The target is a zinc-ribbon domain-containing protein from Candidatus Egerieicola, and the sequence used may represent one domain of it.

Target sequence: MGLDEIKDVAKDFADKAVAKTGEVVEVSKLRLELSKQQGRLRALYQKLGSSVYSMKEKDYEDPDLIDSLCQDITENLKLQKKLQGQIAALKKMAVCPVCGSRNPMDSVYCNQCGSRLKKEFEQPPETGSSSEESSSEE

The starting binder is a 74-residue minibinder with two helices: DLAEIRRIFESIERKLSANVFIKIAKAHAEHNADDDDDDDDDYRFRRIIREARADLQEIFEEMWSKLVSLLKSQ

This is the structural model for those sequences.
Amino acid sequence: MGLDEIKDVAKDFADKAVAKTGEVVEVSKLRLELSKQQGRLRALYQKLGSSVYSMKEKDYEDPDLIDSLCQDITENLKLQKKLQGQIAALKKMAVCPVCGSRNPMDSVYCNQCGSRLKKEFEQPPETGSSSEESSSEE
Amino acid sequence: DLAEIRRIFESIERKLSANVFIKIAKAHAEHNADDDDDDDDDYRFRRIIREARADLQEIFEEMWSKLVSLLKSQ
Repeated sequence: MGLDEIKDVAKDFADKAVAKTGEVVEVSKLRLELSKQQGRLRALYQKLGSSVYSMKEKDYEDPDLIDSLCQDITENLKLQKKLQGQIAALKKMAVCPVCGSRNPMDSVYCNQCGSRLKKEFEQPPETGSSSEESSSEE
Repeated sequence: DLAEIRRIFESIERKLSANVFIKIAKAHAEHNADDDDDDDDDYRFRRIIREARADLQEIFEEMWSKLVSLLKSQ
């Protein structure tokens, strides 16, 4: 292998490395947002618990407050599930070797340039991994 | 020489990984400037960095394996 051929291989390798490491940046940004929402969920649970404790201690009821907090909790859990799905989708994306654009792993052709990609299967196993990872461990 | 190619690969790996961590740190700083600043933020950031490091290690090990296979097939 000549020196020019080695340089061509190294450039192609570097281009692919830049694309793949860029995916790590995008996944990490989503993980930062997911982490923020996990903190907000913790605060919502704490407020729900303190509100219920106060109601029992002072012998009063406020079902509208409970309903409002539960609605906020539900919306937060939905957002976390959406973020987790976006992270999973990014980790399954294929990088087109011709133009460098990102495509779903099940794509037969690149959406941007039309180059043929290899398709493995239609969807991932349903691991059901969901909001449990949102329970805010480190 | 395979050993020299490995040294070049590791240099590229370190430079690209550092750039990734800088971009994550920048996004984290912008995130904090807009919203909350709490003590758990450091734990979350460290976890994100640890996960990114693991992702990078997997990427570079796979790429090294493919590069070695390509060189040996020639």

The site lies mainly along a helical stretch of the target, where nonpolar residues such as Phe13, Ala17, Val24, Val25 and Leu32 are interspersed with lysines and arginines. All structures and effects described here come from computation, with no experimental measurement. Each mutant is compared with the template, meaning the best design so far, which is initially the starting binder. Replacements are always in the binder.

## Mutant 1: position 9

Computationally, the binder carrying Phe9 to Tyr binds comparably to the template. Neither ring makes steady contact with the target, so the added hydroxyl has no evident partner. Elsewhere, binder His31 gains a hydrogen bond to target Glu33, without a net advantage. The template is unchanged.

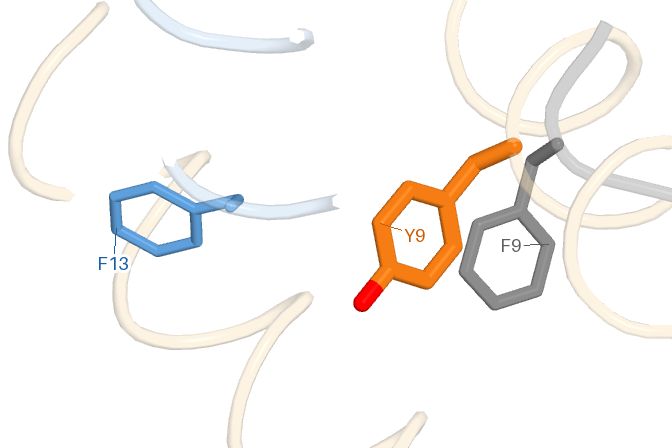
Phe9 to Tyr is shown near target Phe13, with the old side chain in gray, the new one in orange and target residues in blue. Only one of the repeated predictions is pictured each time, with dashes for its possible hydrogen bonds; the discussion ignores those that don't recur across predictions.

## Mutant 2: positions 9, 23, 40 and 52

Applied to the template, Phe9 to Lys, Lys23 to Gly, Asp40 to Phe and Ala52 to Tyr are predicted to disfavor binding strongly. No reliable complex emerges, so only the old contacts can guide an explanation.

Binder Lys23 rests against target Val25, and glycine would remove that contact while making the helix more flexible. Phenylalanine cannot reproduce the salt bridge from binder Asp40 to target Arg42. Binder Ala52 just grazes target Val24, Ser28 and Arg31, where a tyrosine may not fit. Any of these could contribute, and the mutant is discarded.

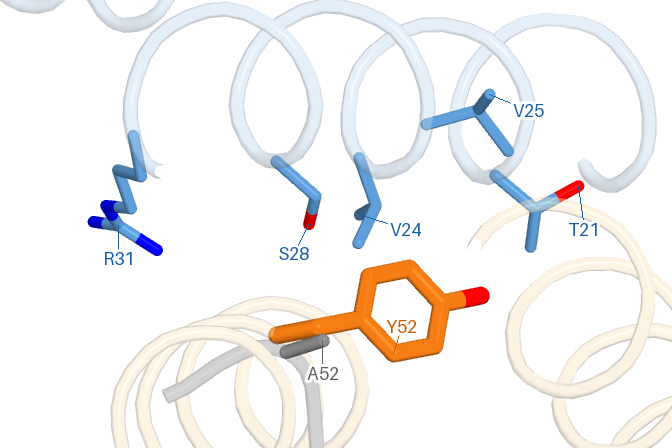
Ala52 to Tyr is overlaid on the template's pose, beside target Thr21, Val24, Val25, Ser28 and Arg31.

## Mutant 3: position 31

The variant assessed here is His31 to Leu, and its predicted binding is stronger than that of the template. Histidine, in the first helix, lies against target Lys36. Leucine instead packs against target Leu32 and Glu33, while its backbone forms a hydrogen bond to target Lys36.

A nonpolar side chain plausibly suits the neighboring leucine and the hydrocarbon portion of the glutamate better than a polar ring does. Because this is a single replacement, the gain can be assigned to it. This mutant becomes the template.

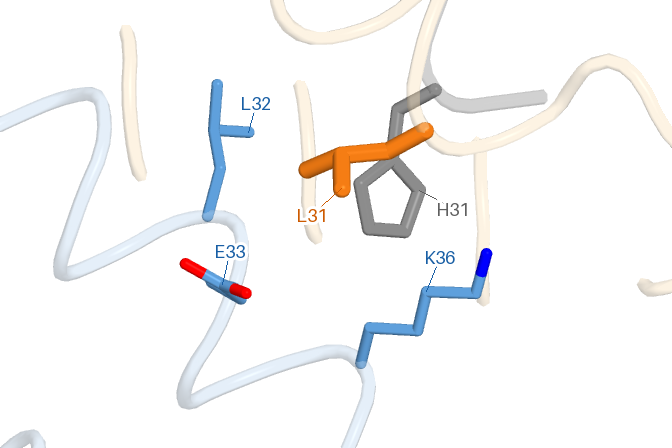
His31 to Leu is shown with target Leu32, Glu33 and Lys36.

## Mutant 4: position 70

In the calculations, the binder carrying Leu70 to Ala binds about as well as the template. Neither side chain touches the target consistently. Farther away, the salt bridge from binder Asp40 to target Arg42 and the hydrogen bond from binder Arg44 to target Ser35 disappear, suggesting that these polar links contribute little. Leu70 is retained.

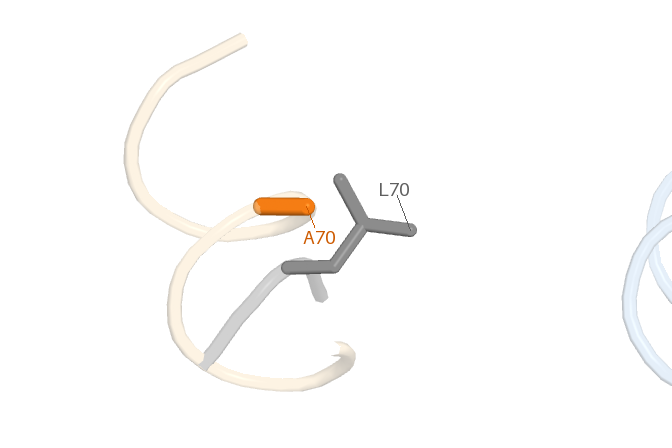
Leu70 to Ala is shown, with no target residue near enough to draw.

## Mutant 5: positions 5, 20, 51 and 59

Together, Ile5 to Met, Val20 to Ile, Glu51 to Asp and Ile59 to Trp are predicted to be neutral for binding. Binder Trp59 spreads across target Phe13, Lys16, Ala17 and Lys20, where isoleucine reached only Lys20. Binder Met5 adds target Val9 to an existing contact with Ile6, and binder Ile20 keeps target Thr21 while exchanging Val25 for Val24.

However, the shorter Asp51 loses the salt bridge to target Arg31. Binder Asp55 also leaves that arginine and pairs with target Lys20, while binder Leu56 loses target Thr21 and Val24. Gains in one region appear to offset losses in another, and the template stands.

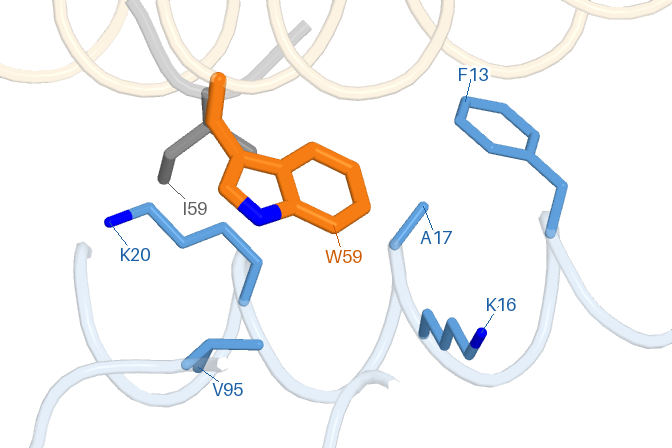
Ile59 to Trp is shown with target Phe13, Lys16, Ala17, Lys20 and Val95, with the old binder overlaid on the new pose.

## Mutant 6: position 59

For the Ile59 to Val variant, computed binding is on par with that of the template. Valine is one carbon smaller but still packs against target Lys20, so that carbon seems dispensable. Binder Asp35 gains salt bridges to target Lys36 and Arg40, and binder Ile12 loses target Ala14, with no overall benefit. The replacement is not adopted here.

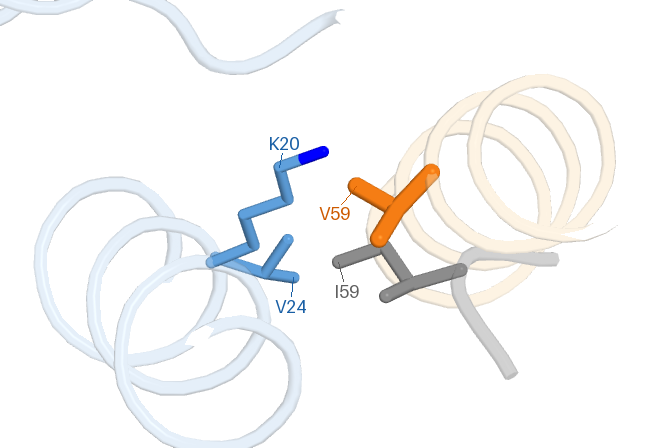
Ile59 to Val is shown beside target Lys20 and Val24.

## Mutant 7: positions 20, 27, 40 and 48

Computationally, the binder carrying Val20 to Asn, Ala27 to Trp, Asp40 to Tyr and Ile48 to Leu binds far less favorably than the template. Its placement on the target is too uncertain to give new contacts.

Asparagine puts a polar amide where binder Val20 meets target Thr21 and Val25, and tryptophan adds considerable bulk where binder Ala27 meets target Lys29. Tyrosine removes the charge that pairs with target Arg42. Even leucine changes the shape that binder Ile48 presents to target Ser28, Arg31 and Leu32. These possible causes cannot be separated, and none of the replacements is kept.

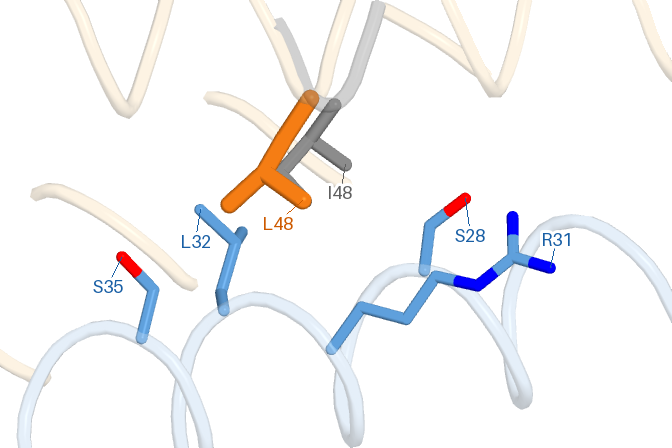
Ile48 to Leu is shown among target Ser28, Arg31, Leu32 and Ser35.

## Mutant 8: positions 31, 45, 56 and 66

Introduced into the template, Leu31 to Met, Phe45 to Tyr, Leu56 to Gln and Lys66 to Ser disfavor binding in the model. Binder Met31 preserves the leucine's contacts and adds packing on target Lys36. Binder Tyr45 engages target Leu32 more fully, and Ser66 removes a positive charge from beside target Lys20.

Those changes look harmless, which leaves binder Gln56 as a suspect. It still touches target Thr21 and Val24, but brings a polar amide into a largely nonpolar contact. Binder Phe60 also shifts from target Thr21 to Phe13, and binder Asp40 loses its salt bridge. The template remains as it was.

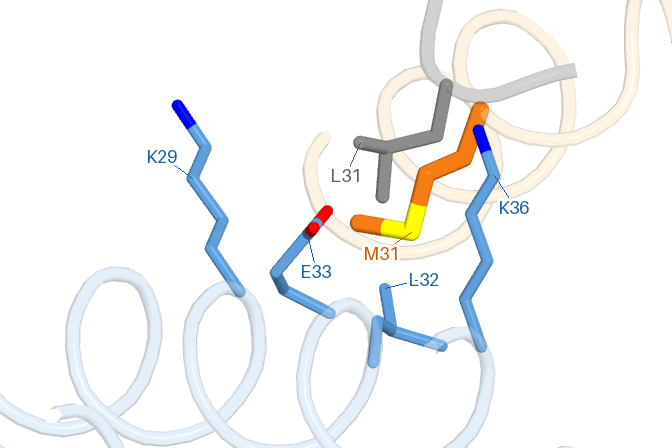
Leu31 to Met is shown with target Lys29, Leu32, Glu33 and Lys36.

## Mutant 9: positions 44, 59, 60 and 66

This variant combines Arg44 to Ala, Ile59 to Val, Phe60 to Trp and Lys66 to Asp, and its predicted binding is stronger than the template's. Binder Arg44 sat near target Arg42, and binder Lys66 near target Lys20, so both placed like charges together. Ala44 removes one such pairing at the cost of a hydrogen bond and most of its contact with target Ser35. Asp66 removes the other and forms a salt bridge with target Lys16.

Binder Trp60 keeps target Thr21 and extends to Ala17. Binder Val59 still meets target Lys20 and was neutral alone, so the gain probably arises among the other three replacements. All four pass into the new template.

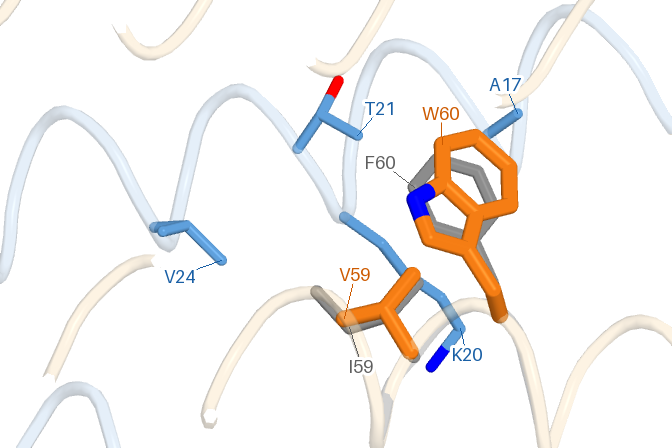
Phe60 to Trp and Ile59 to Val are shown with target Ala17, Lys20, Thr21 and Val24, with the old binder overlaid on the new pose.

## Mutant 10: positions 23, 27, 62 and 63

By computation, the binder carrying Lys23 to Ile, Ala27 to Gln, Glu62 to Asp and Met63 to Ser binds less favorably than the template. Binder Met63 covers target Phe13, Lys16, Ala17 and Lys20, whereas serine offers only a hydrogen bond to the backbone of Phe13. That loss of packing is a likely contributor.

Binder Asp62 also gives up the glutamate's salt bridge to target Lys20, and binder Ile23 only brushes target Val25 and Lys29. Binder Gln27 adds contact with target Leu32, evidently without compensating. The mutant is set aside.

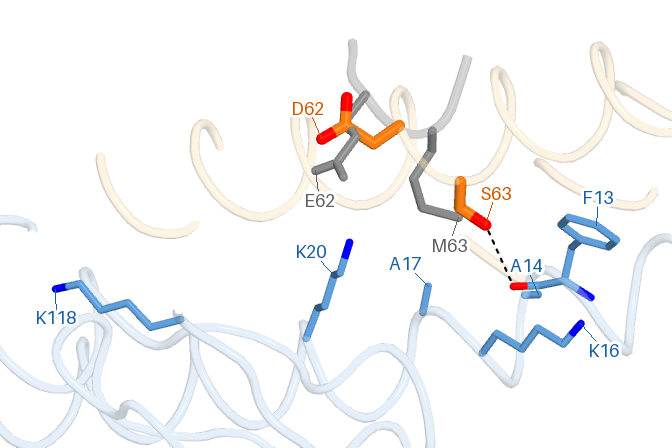
Met63 to Ser and Glu62 to Asp are shown with target Phe13, Ala14, Lys16, Ala17, Lys20 and Lys118.

## Mutant 11: position 67

Applied to the template, Leu67 to Phe is predicted to leave binding about the same. Leucine packs against target Phe13, and phenylalanine against target Val9. One hydrophobic contact thus replaces another, apparently of similar worth, and Leu67 stays.

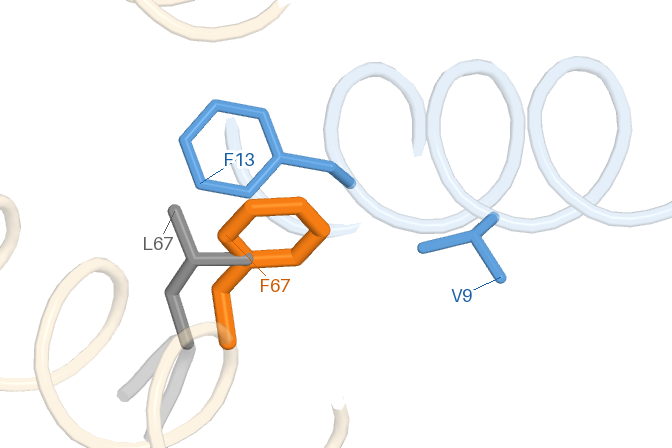
Leu67 to Phe is shown beside target Val9 and Phe13.

## Mutant 12: positions 28, 41, 45 and 62

With His28 to Arg, Asp41 to Lys, Phe45 to Lys and Glu62 to Asp, modeled binding is on par with that of the template. Binder Arg28 preserves the contact with target Leu32, presumably through its hydrocarbon stem. Binder position 41 has no steady contact in either form, and position 45 loses only a marginal one with target Leu32.

Binder Asp62 again fails to pair with target Lys20, so that salt bridge appears nonessential. Binder Ile48 loses target Ser28, but binder Phe9 gains target Val9 and binder Ile12 gains target Phe13 and Ala14, which may balance the losses. The template is kept.

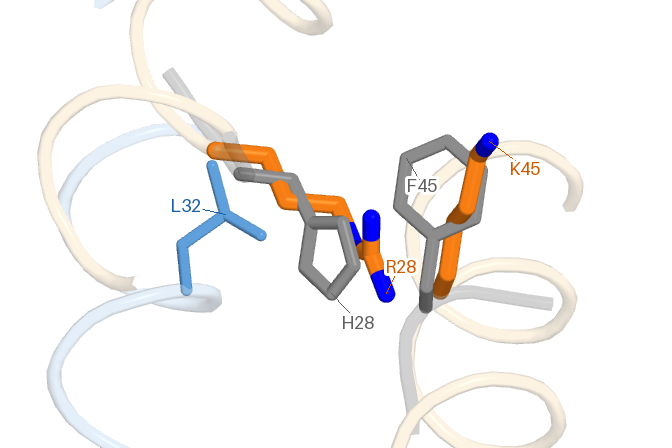
His28 to Arg and Phe45 to Lys are shown with target Leu32.

## Mutant 13: positions 16, 31, 62 and 66

Computationally, the binder carrying Leu16 to Tyr, Leu31 to Tyr, Glu62 to Lys and Asp66 to Asn binds unfavorably relative to the template. Binder Tyr16 contacts target Val18 in place of Ala17, while binder Tyr31 retains target Leu32 and Glu33.

The clearer change is electrostatic. Binder Lys62 loses the salt bridge to target Lys20 and reverses the charge. Binder Asn66 loses the bridge to target Lys16 and rests against Phe13. Removing both acids from this basic patch may explain the decline, despite some new packing on target Ala14 and Ala17. Nothing is carried forward.

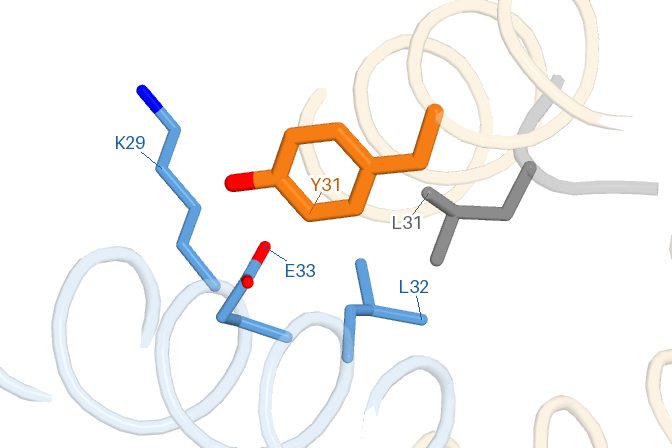
Leu31 to Tyr is shown with target Lys29, Leu32 and Glu33.

## Mutant 14: positions 16, 20, 28 and 67

In combination, Leu16 to Phe, Val20 to Ile, His28 to Leu and Leu67 to Tyr are predicted to weaken binding greatly. The model finds no dependable arrangement of the two proteins.

In the template, binder Leu16 meets target Ala17, binder Val20 meets target Thr21 and Val25, binder His28 meets target Leu32, and binder Leu67 meets target Phe13. Three replacements add bulk, so crowding is possible. Yet Ile20 and an aromatic residue at position 67 each appeared in neutral mutants, and the old contacts do not settle the cause. The template is unchanged.

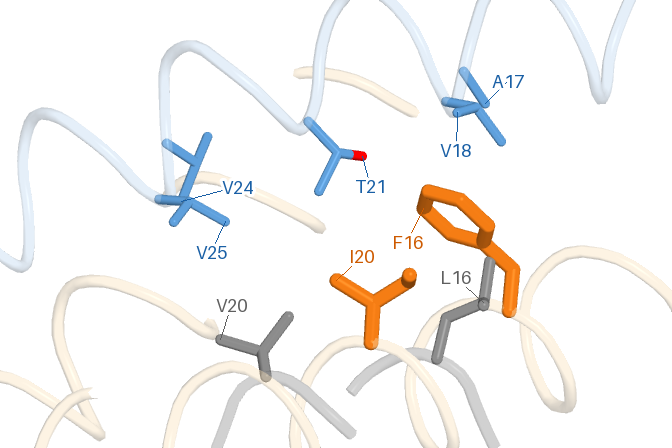
Leu16 to Phe and Val20 to Ile are shown with target Ala17, Val18, Thr21, Val24 and Val25.

## Mutant 15: positions 23, 24, 56 and 58

The variant with Lys23 to Met, Ile24 to Gln, Leu56 to Lys and Glu58 to Arg has far weaker predicted binding than the template. Its docking cannot be established with confidence.

Binder Lys23 and Ile24 normally lie against target Val25 and Ser28, respectively, and binder Leu56 against target Thr21 and Val24. Gln24 and Lys56 would bring polarity and charge into this packed center, echoing the concern about Gln56. Although binder Glu58 has no steady contact, arginine there adds further positive charge near a basic site. These explanations remain inferences, and the mutant is dropped.

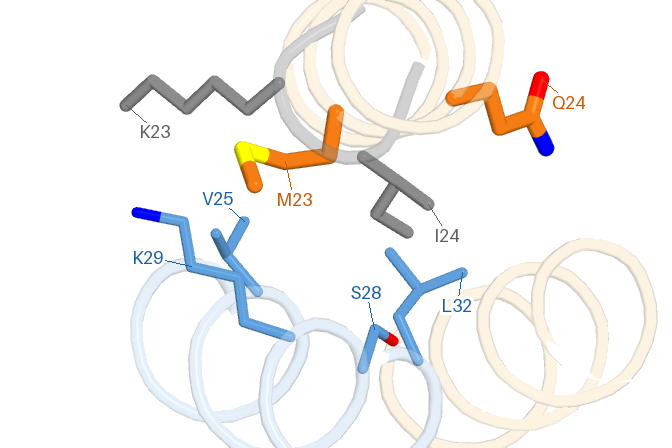
Lys23 to Met and Ile24 to Gln are overlaid on the template's pose, beside target Val25, Ser28, Lys29 and Leu32.

## Mutant 16: positions 32, 52, 60 and 74

In the calculations, the binder carrying Asn32 to Gln, Ala52 to Asn, Trp60 to Met and Gln74 to Phe binds much less favorably than the template. No trustworthy binding geometry is obtained.

Binder Asn32 and Gln74 only skim target Lys36 and Met1, respectively. More suspect are the loss of the binder's Trp60 ring from target Ala17 and Thr21, and the enlargement of binder Ala52 beside target Val24 and Ser28. Both larger residues tried at position 52 occur in severely impaired mutants, which suggests limited room, although neither was tested alone. The template is retained.

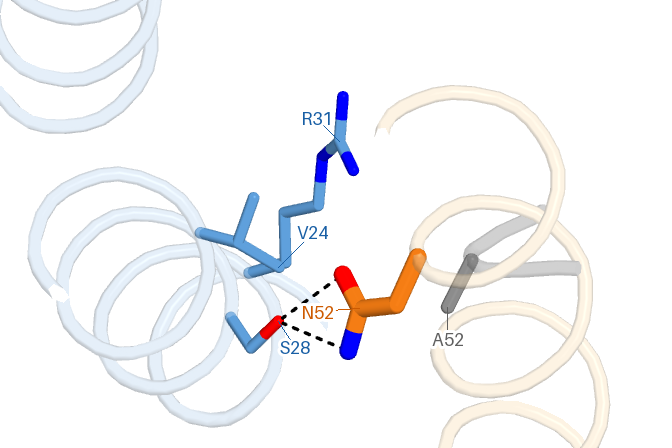
Ala52 to Asn is shown with target Val24, Ser28 and Arg31.

## The final design and the target's preferences

The best design overall is mutant 9, with this sequence: DLAEIRRIFESIERKLSANVFIKIAKAHAELNADDDDDDDDDYAFRRIIREARADLQEVWEEMWSDLVSLLKSQ

It differs from the start by His31 to Leu, Arg44 to Ala, Ile59 to Val, Phe60 to Trp and Lys66 to Asp. Its predicted binding is far better than that of the starting binder, and its interface is modeled with confidence.

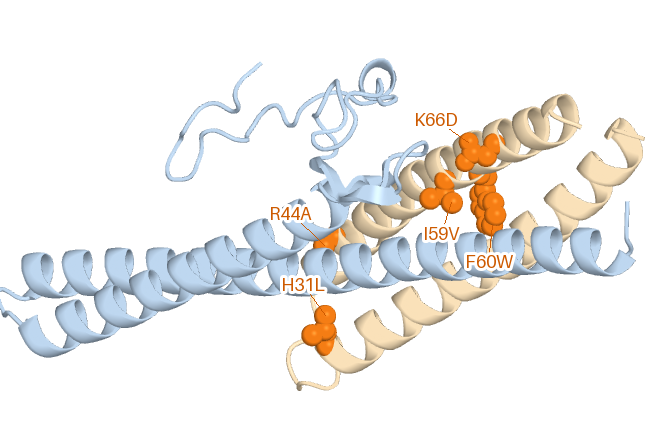
The final complex is shown with the target in pale blue, the binder in pale orange and the side chains that differ from the start as orange spheres.

The predictions favor a largely nonpolar binder surface running along the target from Phe13 to Leu32. Binder Leu16, Val20, Ile24 and Leu31 supply it from the first helix, and Ile48, Leu56, Trp60 and Met63 from the second. Leucine at position 31 is the one gain demonstrated in isolation. Grouped replacements suggest a large aromatic residue at binder position 60, a long nonpolar one at 63 and a small one at 52. Positions 9, 59, 67 and 70 tolerate the single replacements tried.

Around this surface, the predictions favor acidic side chains facing the target's positive charges. Binder Glu51 and Asp55 pair with target Arg31, binder Glu62 with target Lys20, and binder Asp66 with target Lys16, although individual salt bridges can be lost without a net penalty. The models argue against basic residues at binder positions 44, 62 and 66, polar replacements at 20, 24, 56 and 63, and added bulk at 52, with the caution that each of these was tested only alongside other changes.